# Reading a Nanobody Interface, One Mutation at a Time

A lone tyrosine is the most distinctive feature of this site. It sits in a loop beside a glycine, and around it lie a threonine, a glutamine, an arginine and a small greasy patch. The target is the sugar fermentation stimulation protein homolog from Candidatus Marinimicrobia, and the binder is a nanobody. Nothing here has been tested at the bench: the structures and the effects on binding all come from a model.

Target sequence: MRIPGPLIPAEFILRPNRFLAKVRIDGKMVWAHVPDPGRLKELLIPGARVLVQAKNGEKRKTKFALVMVYKGEELVSINTLLPNRFVRFCLDNRQIPELANWTVIKPEFLVGHSRFDFLLGKGRQQMLLEVKSVTLVEDRIAKFPDAVTARGLRHIQHLSEMRQTGYATTVLFIVQRSDADRFQPHWSRDPAFAQALALAQTEGLQILVYSAQITPECMTLQNRLVVDLNSEEWLPV

Starting binder sequence: DVQLQESGGGLVQAGGSLRLSCAASGSVSSFSLMGWWRQAPGKEREFVARIDRDGFTALADSVKGRFTISIDSAENTLALQMNRLKPEDTAVYYCFAVDRRLYWGQGTQVTVSS

Backbone model:
């Protein structure tokens, strides 16, 4: 999938809050919007090489968005809106083997209290598909969430409820970097989400995790990651 | 709270038909979706059929081609037409509805004799 450009090289200086970063472009200090609300502490380190996208708009206070970060030679996308567009592209091109026989009926499907990212169809069968962005990787393990996610918890619980009404259900994690081999829910940071995800799997939720190769111009589907929901250390006795 | 009340259950011979109805304490058009479960003695509940707000229907493979789900706007009810009934269709049938929450009825017994 092509990523909108052009992207401009910059140096990350500091992040005073979740929404704002100071960056250096050609020796000049400018403000950029940070689209990812996550902590990003392992990525947004002073001096980090970043890519910004120019924002067109007469009333914008920040003229740039910080959308990609280098970690060594690895390029990481931190644009949380990109995974849904990417998944739509992958579904339309049948690139996800487990979903290749499913077609998009409706994006942003509202049922009950939740708006799920996609309603998919296969004959008379229907699937609710939720997409999650992952940017946190530690020791080649992709972890979600980077910050406590009450919304993510509600979505997992609602998927389990809607399964009782005859929907198939899938959560698809898109890891916006290529340096992970495994996926774990982040038990220490959000034990409630982790426990809900593990329970939902036993109730029939399909969990898919794919990494993506990121370049400044393209996002490409990579490998399926091994899902490890083992939590013996975190499960109550 | 939403109240759901099933009716139309009973005893029928194999090959016969029944029509189940579900009345709601509010407008049936106000729900995101409505549908039917069933539970046979000693078995887990199973999905039977649903209808969403856009009129899209889905049925379990075990009842496909025999059962029809519909909204009766004139009666303000959800209906399940059950044709060519089999002994394995014997169960308690539950209406369900979804708006902000998932609601369940009390159930109605359907018994299909061989």
């Amino acid at each position: 999938m092509r990523i909108p450009g052009p992207l401009i090289p910059a140096e990350f200086i500091l992040r005073p809050n979740r929404f704002l970063a100071k960056v250096r472009i050609d020796g000049k200090m400018v403000w950029a919007h940070v689209p990812d609300p996550g902590r990003l502490k392992e990525l947004l380190i002073p001096g980090a090489r970043v890519l910004v996208q120019a924002k067109n708009g007469e009333k914008r206070k920040t003229k740039f968005a910080l959308v990609m970060v280098y970690k060594g030679e690895e390029l990481v996308s931190i644009n949380t809106l990109l995974p849904n567009r990417f998944v739509r592209f992958c579904l339309d091109n049948r690139q996800i083997p487990e979903l290749a026989n499913w077609t998009v009926i409706k994006p942003e499907f509202l049922v009950g209290h939740s708006r799920f990212d996609f309603l998919l169809g296969k004959g008379r069968q229907q699937m609710l598909l939720e997409v999650k962005s992952v940017t946190l990787v530690e020791d080649r393990i992709a972890k979600f969430p980077d910050a406590v996610t009450a919304r993510g918890l509600r979505h997992i619980q609602h998927l389990s409820e809607m399964r009782q009404t005859g929907y198939a259900t899938t959560v698809l994690f898109i890891v916006q970097r290529s340096d992970a081999d495994r996926f774990q829910p982040h038990w220490s940071r959000d034990p409630a989400f982790a426990q809900a995800l593990a329970l939902a799997q036993t109730e029939g939720l399909q969990i898919l995790v794919y990494s993506a190769q990121i370049t400044p111009e393209c996002m490409t589907l990579q490998n399926r990651l091994v899902v490890d929901l083992n939590s013996e250390e975190w499960l109550p006795v | 709270d939403v109240q759901l009340q099933e009716s139309g259950g009973g005893l029928v011979q194999a090959g016969g038909s029944l029509r189940l109805s579900c009345a709601a304490s509010g407008s049936v058009s106000s729900f995101s979706l409505m549908g039917w479960w069933r539970q046979a003695p000693g078995k887990e509940r199973e999905f039977v059929a649903r209808i969403d707000r856009d009129g899209f229907t889905a049925l379990a493979d075990s009842v496909k081609g025999r059962f029809t789900i519909s909204i009766d706007s004139a009666e303000n009810t959800l209906a399940l037409q059950m044709n060519r009934l089999k002994p394995e269709d014997t169960a308690v049938y539950y209406c369900f509805a979804v708006d902000r929450r998932l609601y369940w009825g009390q159930g109605t017994q359907v018994t299909v004799s061989s």

Binder residues are numbered straight along the chain, not by an antibody scheme. The tyrosine is the target's Y167, next to G166. In the starting model, binder R50 (CDR2) lies against Y167, and its side chain hydrogen-bonds to Q126 and to the backbone of T165 and G166. Binder L33 and S32 (CDR1) cover V111, F56 (CDR2) covers Q126, and D54 (CDR2) forms a salt bridge with K106. V98 (CDR3) rests on M162. Each trial changes the incumbent, the best design so far.

## 1. R50K

Does R50K hurt the binder's binding?

Prediction: Yes, it hurts binding, and the incumbent stays. R50 gives the starting design its hydrogen bonds to Q126, T165 and G166, plus its contact with Y167. With K50 the model finds no placement it trusts, so no new contacts can be read. Lysine keeps the positive charge but has fewer hydrogen-bonding groups, which may be why it cannot stand in for arginine here.

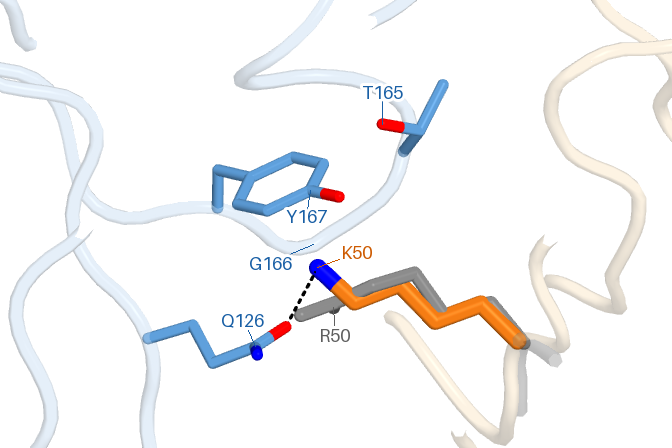
Close-up of R50K, with the old side chain in gray, the new one in orange and target residues Q126, T165, G166 and Y167 in blue. Here and below, any dashes link polar atoms that lie close in one sampled model; only those that persist from model to model count as bonds in the text.

## 2. R50I, F56T and L59Y

Is the R50I, F56T, L59Y variant a poorer binder of the target than the incumbent?

Prediction: Yes, a poorer binder; the incumbent is kept. R50 loses its charge and hydrogen-bonding groups, F56 gives up the ring that covers Q126, and L59, which only grazes R124, becomes an aromatic. The variant's pose is too uncertain to show replacement contacts. Isoleucine cannot make R50's side-chain hydrogen bonds, a likely part of the loss, but the three mutations are not separated.

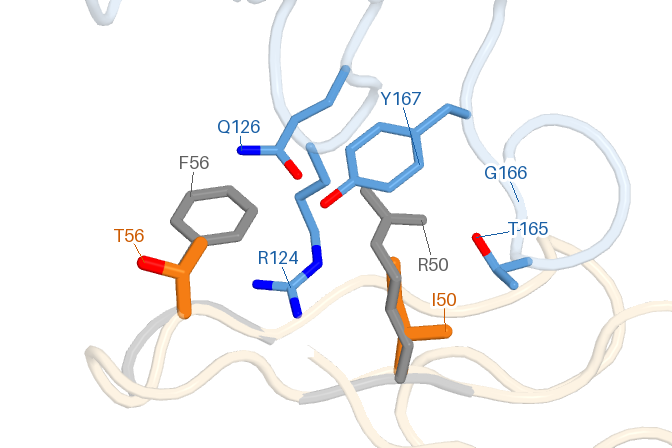
Close-up of R50I and F56T, laid onto the earlier design's pose, with target residues R124, Q126, T165, G166 and Y167.

## 3. D54E, F56H and A58D

Is the D54E, F56H, A58D variant worth pursuing for binding?

Prediction: No, it binds worse, and nothing carries forward. D54 pairs with K106, F56 covers Q126, and A58 is only in glancing contact with R124. D54E keeps the negative charge, and A58D puts a new one near R124, which looks favorable on paper. The model still cannot place the variant reliably, and the contacts do not say which mutation is to blame.

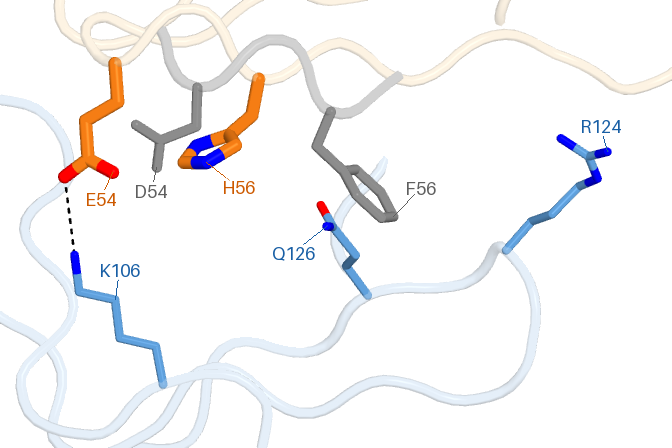
Close-up of D54E and F56H, with target residues K106, R124 and Q126.

## 4. R50D, D54E and V98D

Can I order R50D, D54E, V98D without worrying about losing binding?

Prediction: No, binding likely drops, and the incumbent stands. R50 is the hydrogen-bonding hub near Y167, D54 pairs with K106, and V98 rests on M162. No dependable arrangement emerges for the new side chains. V98D probably costs something by placing a charge against greasy M162, though R50D, which reverses a charge, could matter as much.

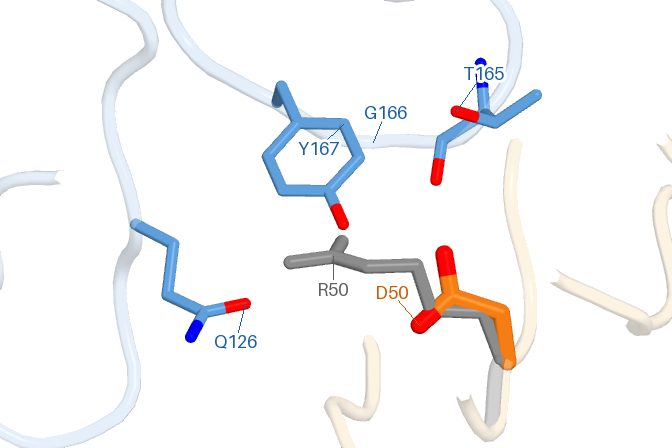
Close-up of R50D, laid onto the earlier design's pose, with target residues Q126, T165, G166 and Y167.

## 5. R50Q, D54E and L59Y

Does the combination R50Q, D54E, L59Y hurt binding?

Prediction: Yes, it hurts binding, so the incumbent is unchanged. Glutamine at 50 can still hydrogen-bond, but it is shorter than arginine and uncharged. That may leave Q126 and the T165–G166 backbone poorly served. D54E keeps the charge that faces K106, and L59Y enlarges a residue at the edge near R124. The model offers no trustworthy contacts for any of the three, so the blame stays shared.

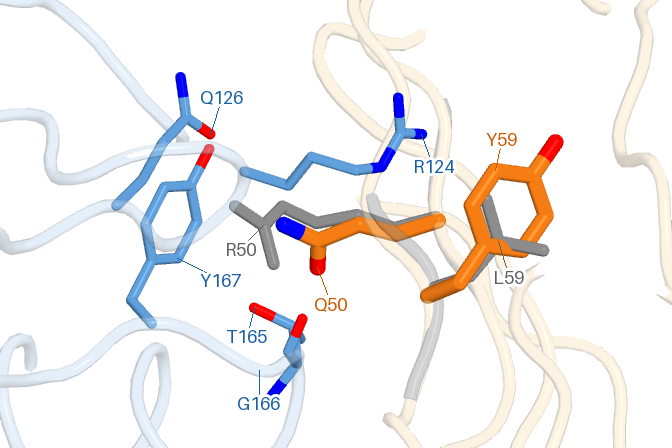
Close-up of R50Q and L59Y, laid onto the earlier design's pose, with target residues R124, Q126, T165, G166 and Y167.

## 6. S32K, R50K and L102I

Is the S32K, R50K, L102I variant a poorer binder than the incumbent?

Prediction: Yes, a poorer binder; the incumbent remains. S32 touches V111, and its side chain hydrogen-bonds to the backbone of G112. L102 (CDR3) lightly brushes E161, Q164 and T165. The new pose is again unreliable. R50K already loses when made alone, so it may explain the result here too; the trial does not isolate S32K or L102I.

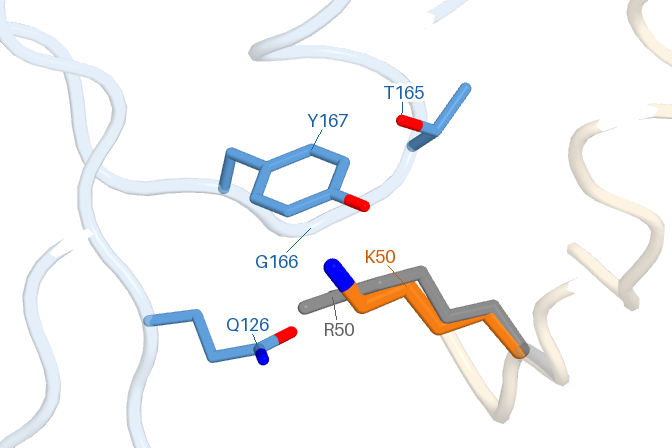
Close-up of R50K, laid onto the earlier design's pose, with target residues Q126, T165, G166 and Y167.

## 7. R50K, A58L and L59Q

Is the R50K, A58L, L59Q variant worth pursuing for binding?

Prediction: Yes, it binds better, and all three mutations carry forward. K50 keeps only one of R50's hydrogen bonds, to the backbone of T165. L58 now lies against R124, where A58 made only slight contact, while Q59 stays at the edge as L59 did. L102 gains contact with T165, but S32 loses its bond to G112, L33 leaves V111, and K64 moves off R124. Since R50K alone loses, one or both partners must matter; the larger L58 covering R124 is a plausible reason.

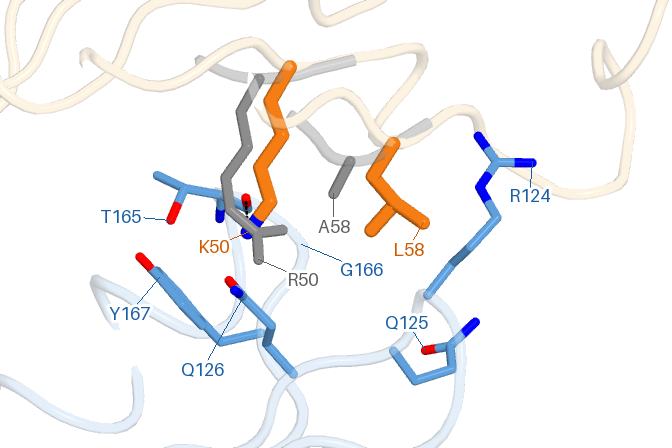
Close-up of R50K and A58L, with target residues R124, Q125, Q126, T165, G166 and Y167.

## 8. K50Y, F56D and L102N

Can I order K50Y, F56D, L102N without worrying about losing binding?

Prediction: No, binding likely drops by a large margin, and the incumbent holds. K50 bonds to the T165 backbone, F56 covers Q126, and L102 sits against E161 and T165. None of the replacements can be placed with confidence. Two greasy contact residues become polar or charged, which probably weakens the packing, but K50Y changes at the same time.

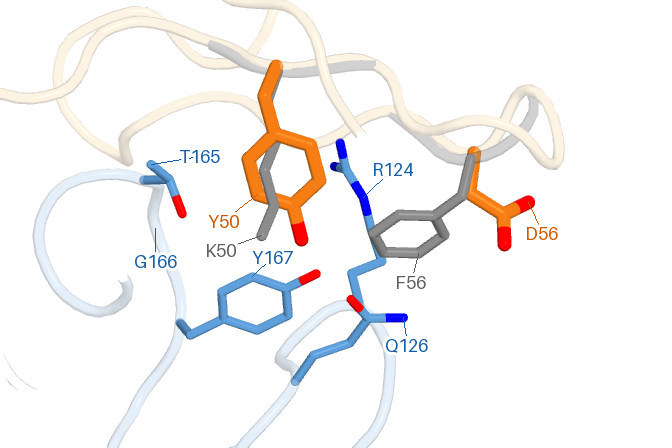
Close-up of K50Y and F56D, laid onto the earlier design's pose, with target residues R124, Q126, T165, G166 and Y167.

## 9. L33S, L58G and D99S

Does the combination L33S, L58G, D99S hurt binding?

Prediction: Yes, it hurts binding badly, and none of it is kept. L33 covers T165, L58 covers R124, and D99 (CDR3) makes marginal contact with G112 and H113. The model loses its grip on the complex. L33S and L58G both strip away greasy bulk at the interface, a reasonable explanation, though their shares cannot be told apart.

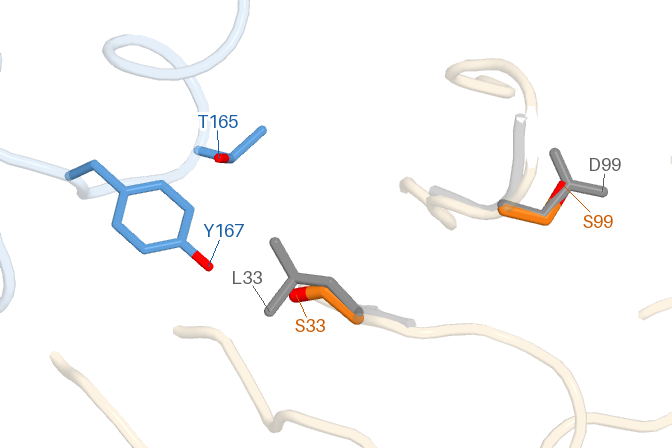
Close-up of L33S and D99S, laid onto the earlier design's pose, with target residues T165 and Y167.

## 10. S30D, K50R and Q59L

Is the S30D, K50R, Q59L variant a poorer binder than the incumbent?

Prediction: Yes, a much poorer binder, so K50 and Q59 stay. Two of these mutations restore starting residues, while L58 remains. S30 (CDR1) has no lasting contact with the target, K50 bonds to the T165 backbone, and Q59 skirts R124. With no reliable pose, the contacts leave this large drop unexplained. It does hint that R50 may not suit the new surroundings.

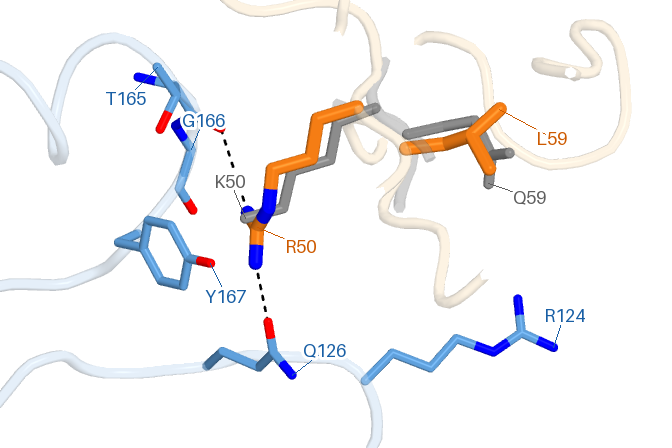
Close-up of K50R and Q59L, with target residues R124, Q126, T165, G166 and Y167.

## 11. D54S, F56K and V98D

Is the D54S, F56K, V98D variant worth pursuing for binding?

Prediction: No, it binds far worse; the incumbent is untouched. In this incumbent D54 is only loosely near K106, F56 covers Q126, and V98 lies close to V111, G112 and T165. The variant's contacts cannot be trusted. V98D again puts a charge in a largely greasy spot, a likely contributor, as in its earlier trial, but never tested alone.

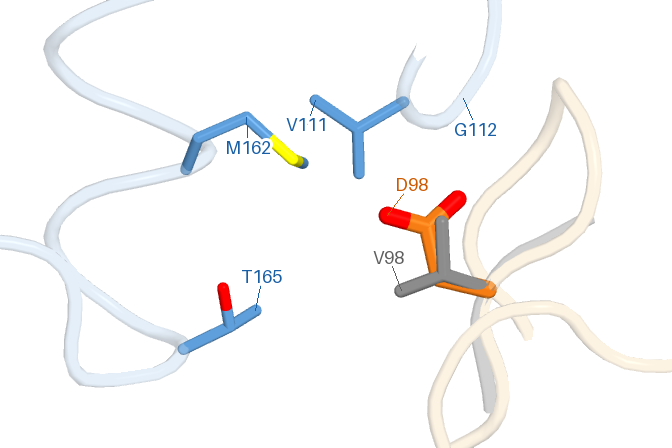
Close-up of V98D, laid onto the earlier design's pose, with target residues V111, G112, M162 and T165.

## 12. L33Y

Can I order L33Y without worrying about losing binding?

Prediction: No, binding likely drops sharply, and L33 is kept. This mutation stands alone, so the loss belongs to it. L33 rests on T165; once tyrosine replaces it, the model has no confident answer for where the side chain goes. Tyrosine is bulkier and carries a polar hydroxyl, so it may simply not fit the space leucine fills.

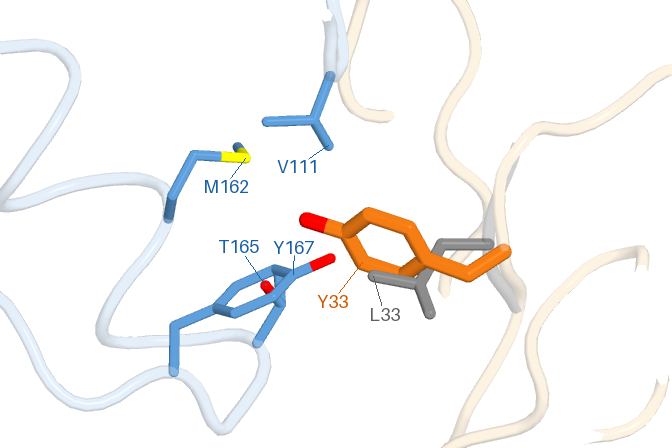
Close-up of L33Y, laid onto the earlier design's pose, with target residues V111, M162, T165 and Y167.

## 13. D99R, R100K and R101H

Does the combination D99R, R100K, R101H hurt binding?

Prediction: No, it helps, and all three mutations join the incumbent. Their own contacts hardly change: residue 99 still grazes G112 and H113, the backbone of residue 100 still hydrogen-bonds to H113, and residue 101 still has no steady contact. The visible gain is next door, where S32 returns to V111 and to its bond with the G112 backbone. The contacts do not show how the mutations cause this, or which one matters.

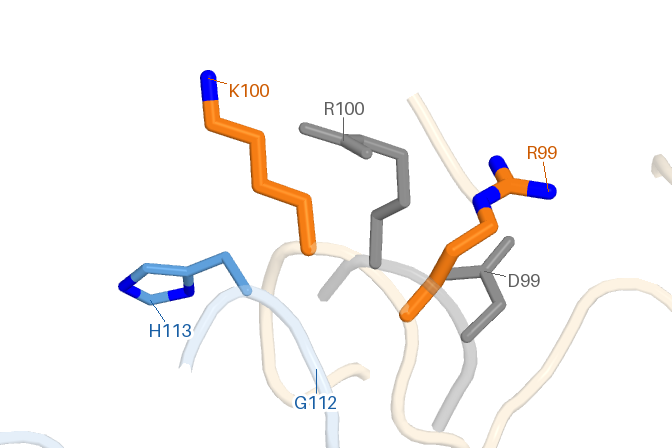
Close-up of D99R and R100K, with target residues G112 and H113.

## 14. D54Y, F56L and L58F

Is the D54Y, F56L, L58F variant a poorer binder than the incumbent?

Prediction: Yes, a far poorer binder, and the incumbent survives. Here D54 again forms its salt bridge with K106, F56 covers both R124 and Q126, and L58 also lies on R124. The model cannot settle the replacements. D54Y removes the negative charge facing K106, one probable cost, but F56L and L58F also reshape the surface over R124.

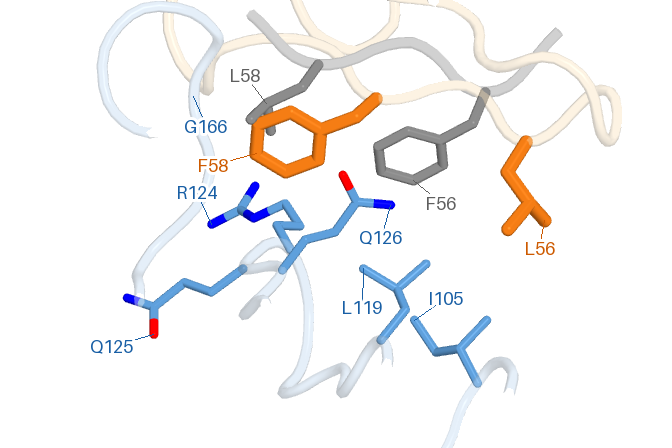
Close-up of F56L and L58F, with target residues I105, L119, R124, Q125, Q126 and G166.

## 15. S32Q

Is S32Q worth pursuing for binding?

Prediction: Yes, it binds better, and Q32 becomes part of the incumbent. As the only mutation, it earns the credit. S32 touches V111 and bonds to the G112 backbone; Q32 keeps both and adds a bond to the L110 backbone. The longer amide side chain probably makes that second bond possible. Nearby, L33 gains contact with Y167, and K100 now meets H113 backbone to backbone.

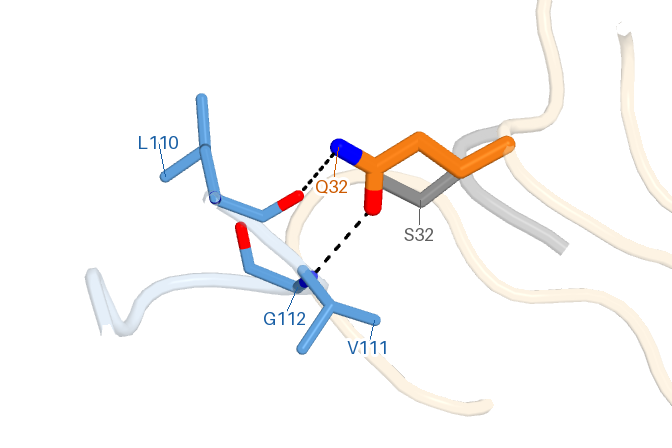
Close-up of S32Q, with target residues L110, V111 and G112.

## The best design

The design from this last trial is the best overall, predicted to bind far better than the start. The model is moderately confident in its interface.

Final binder sequence: DVQLQESGGGLVQAGGSLRLSCAASGSVSSFQLMGWWRQAPGKEREFVAKIDRDGFTLQADSVKGRFTISIDSAENTLALQMNRLKPEDTAVYYCFAVRKHLYWGQGTQVTVSS

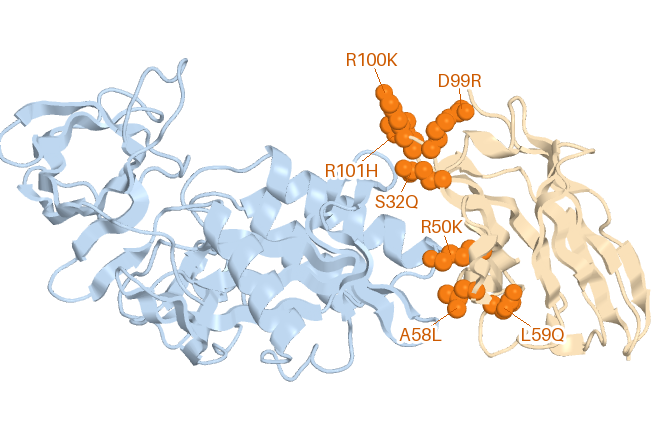
The whole final complex, with the target in pale blue, the binder in pale orange and the side chains that differ from the start as orange spheres.

## What this target wants from a binder

The predictions favor a polar, hydrogen-bonding side chain at binder position 32, long enough to reach the backbone of L110 and G112. Glutamine does this; lysine appears only in a losing combination. Position 33 wants leucine: tyrosine fails alone, and serine fails in company.

At position 50, lysine bonding to the T165 backbone is favored, but only in the setting that came with L58 and Q59. Isoleucine, aspartate, glutamine and tyrosine all appear in losing combinations, as does a return to arginine. Keep phenylalanine at 56 over R124 and Q126, since every replacement tried belongs to a losing group. Leucine at 58 arrives with a gain, though its contact with R124 is not among the final design's main ones.

In CDR3, keep V98 against M162 and L102 against E161 and T165, and be wary of a charge at 98. The R99, K100, H101 trio helps as a set, for reasons the contacts leave open. An acidic residue at 54 is a cautious choice: its salt bridge with K106 comes and goes between models. Framework W37 and F47 also contact Q164, T165 and G166, but no trial tests them.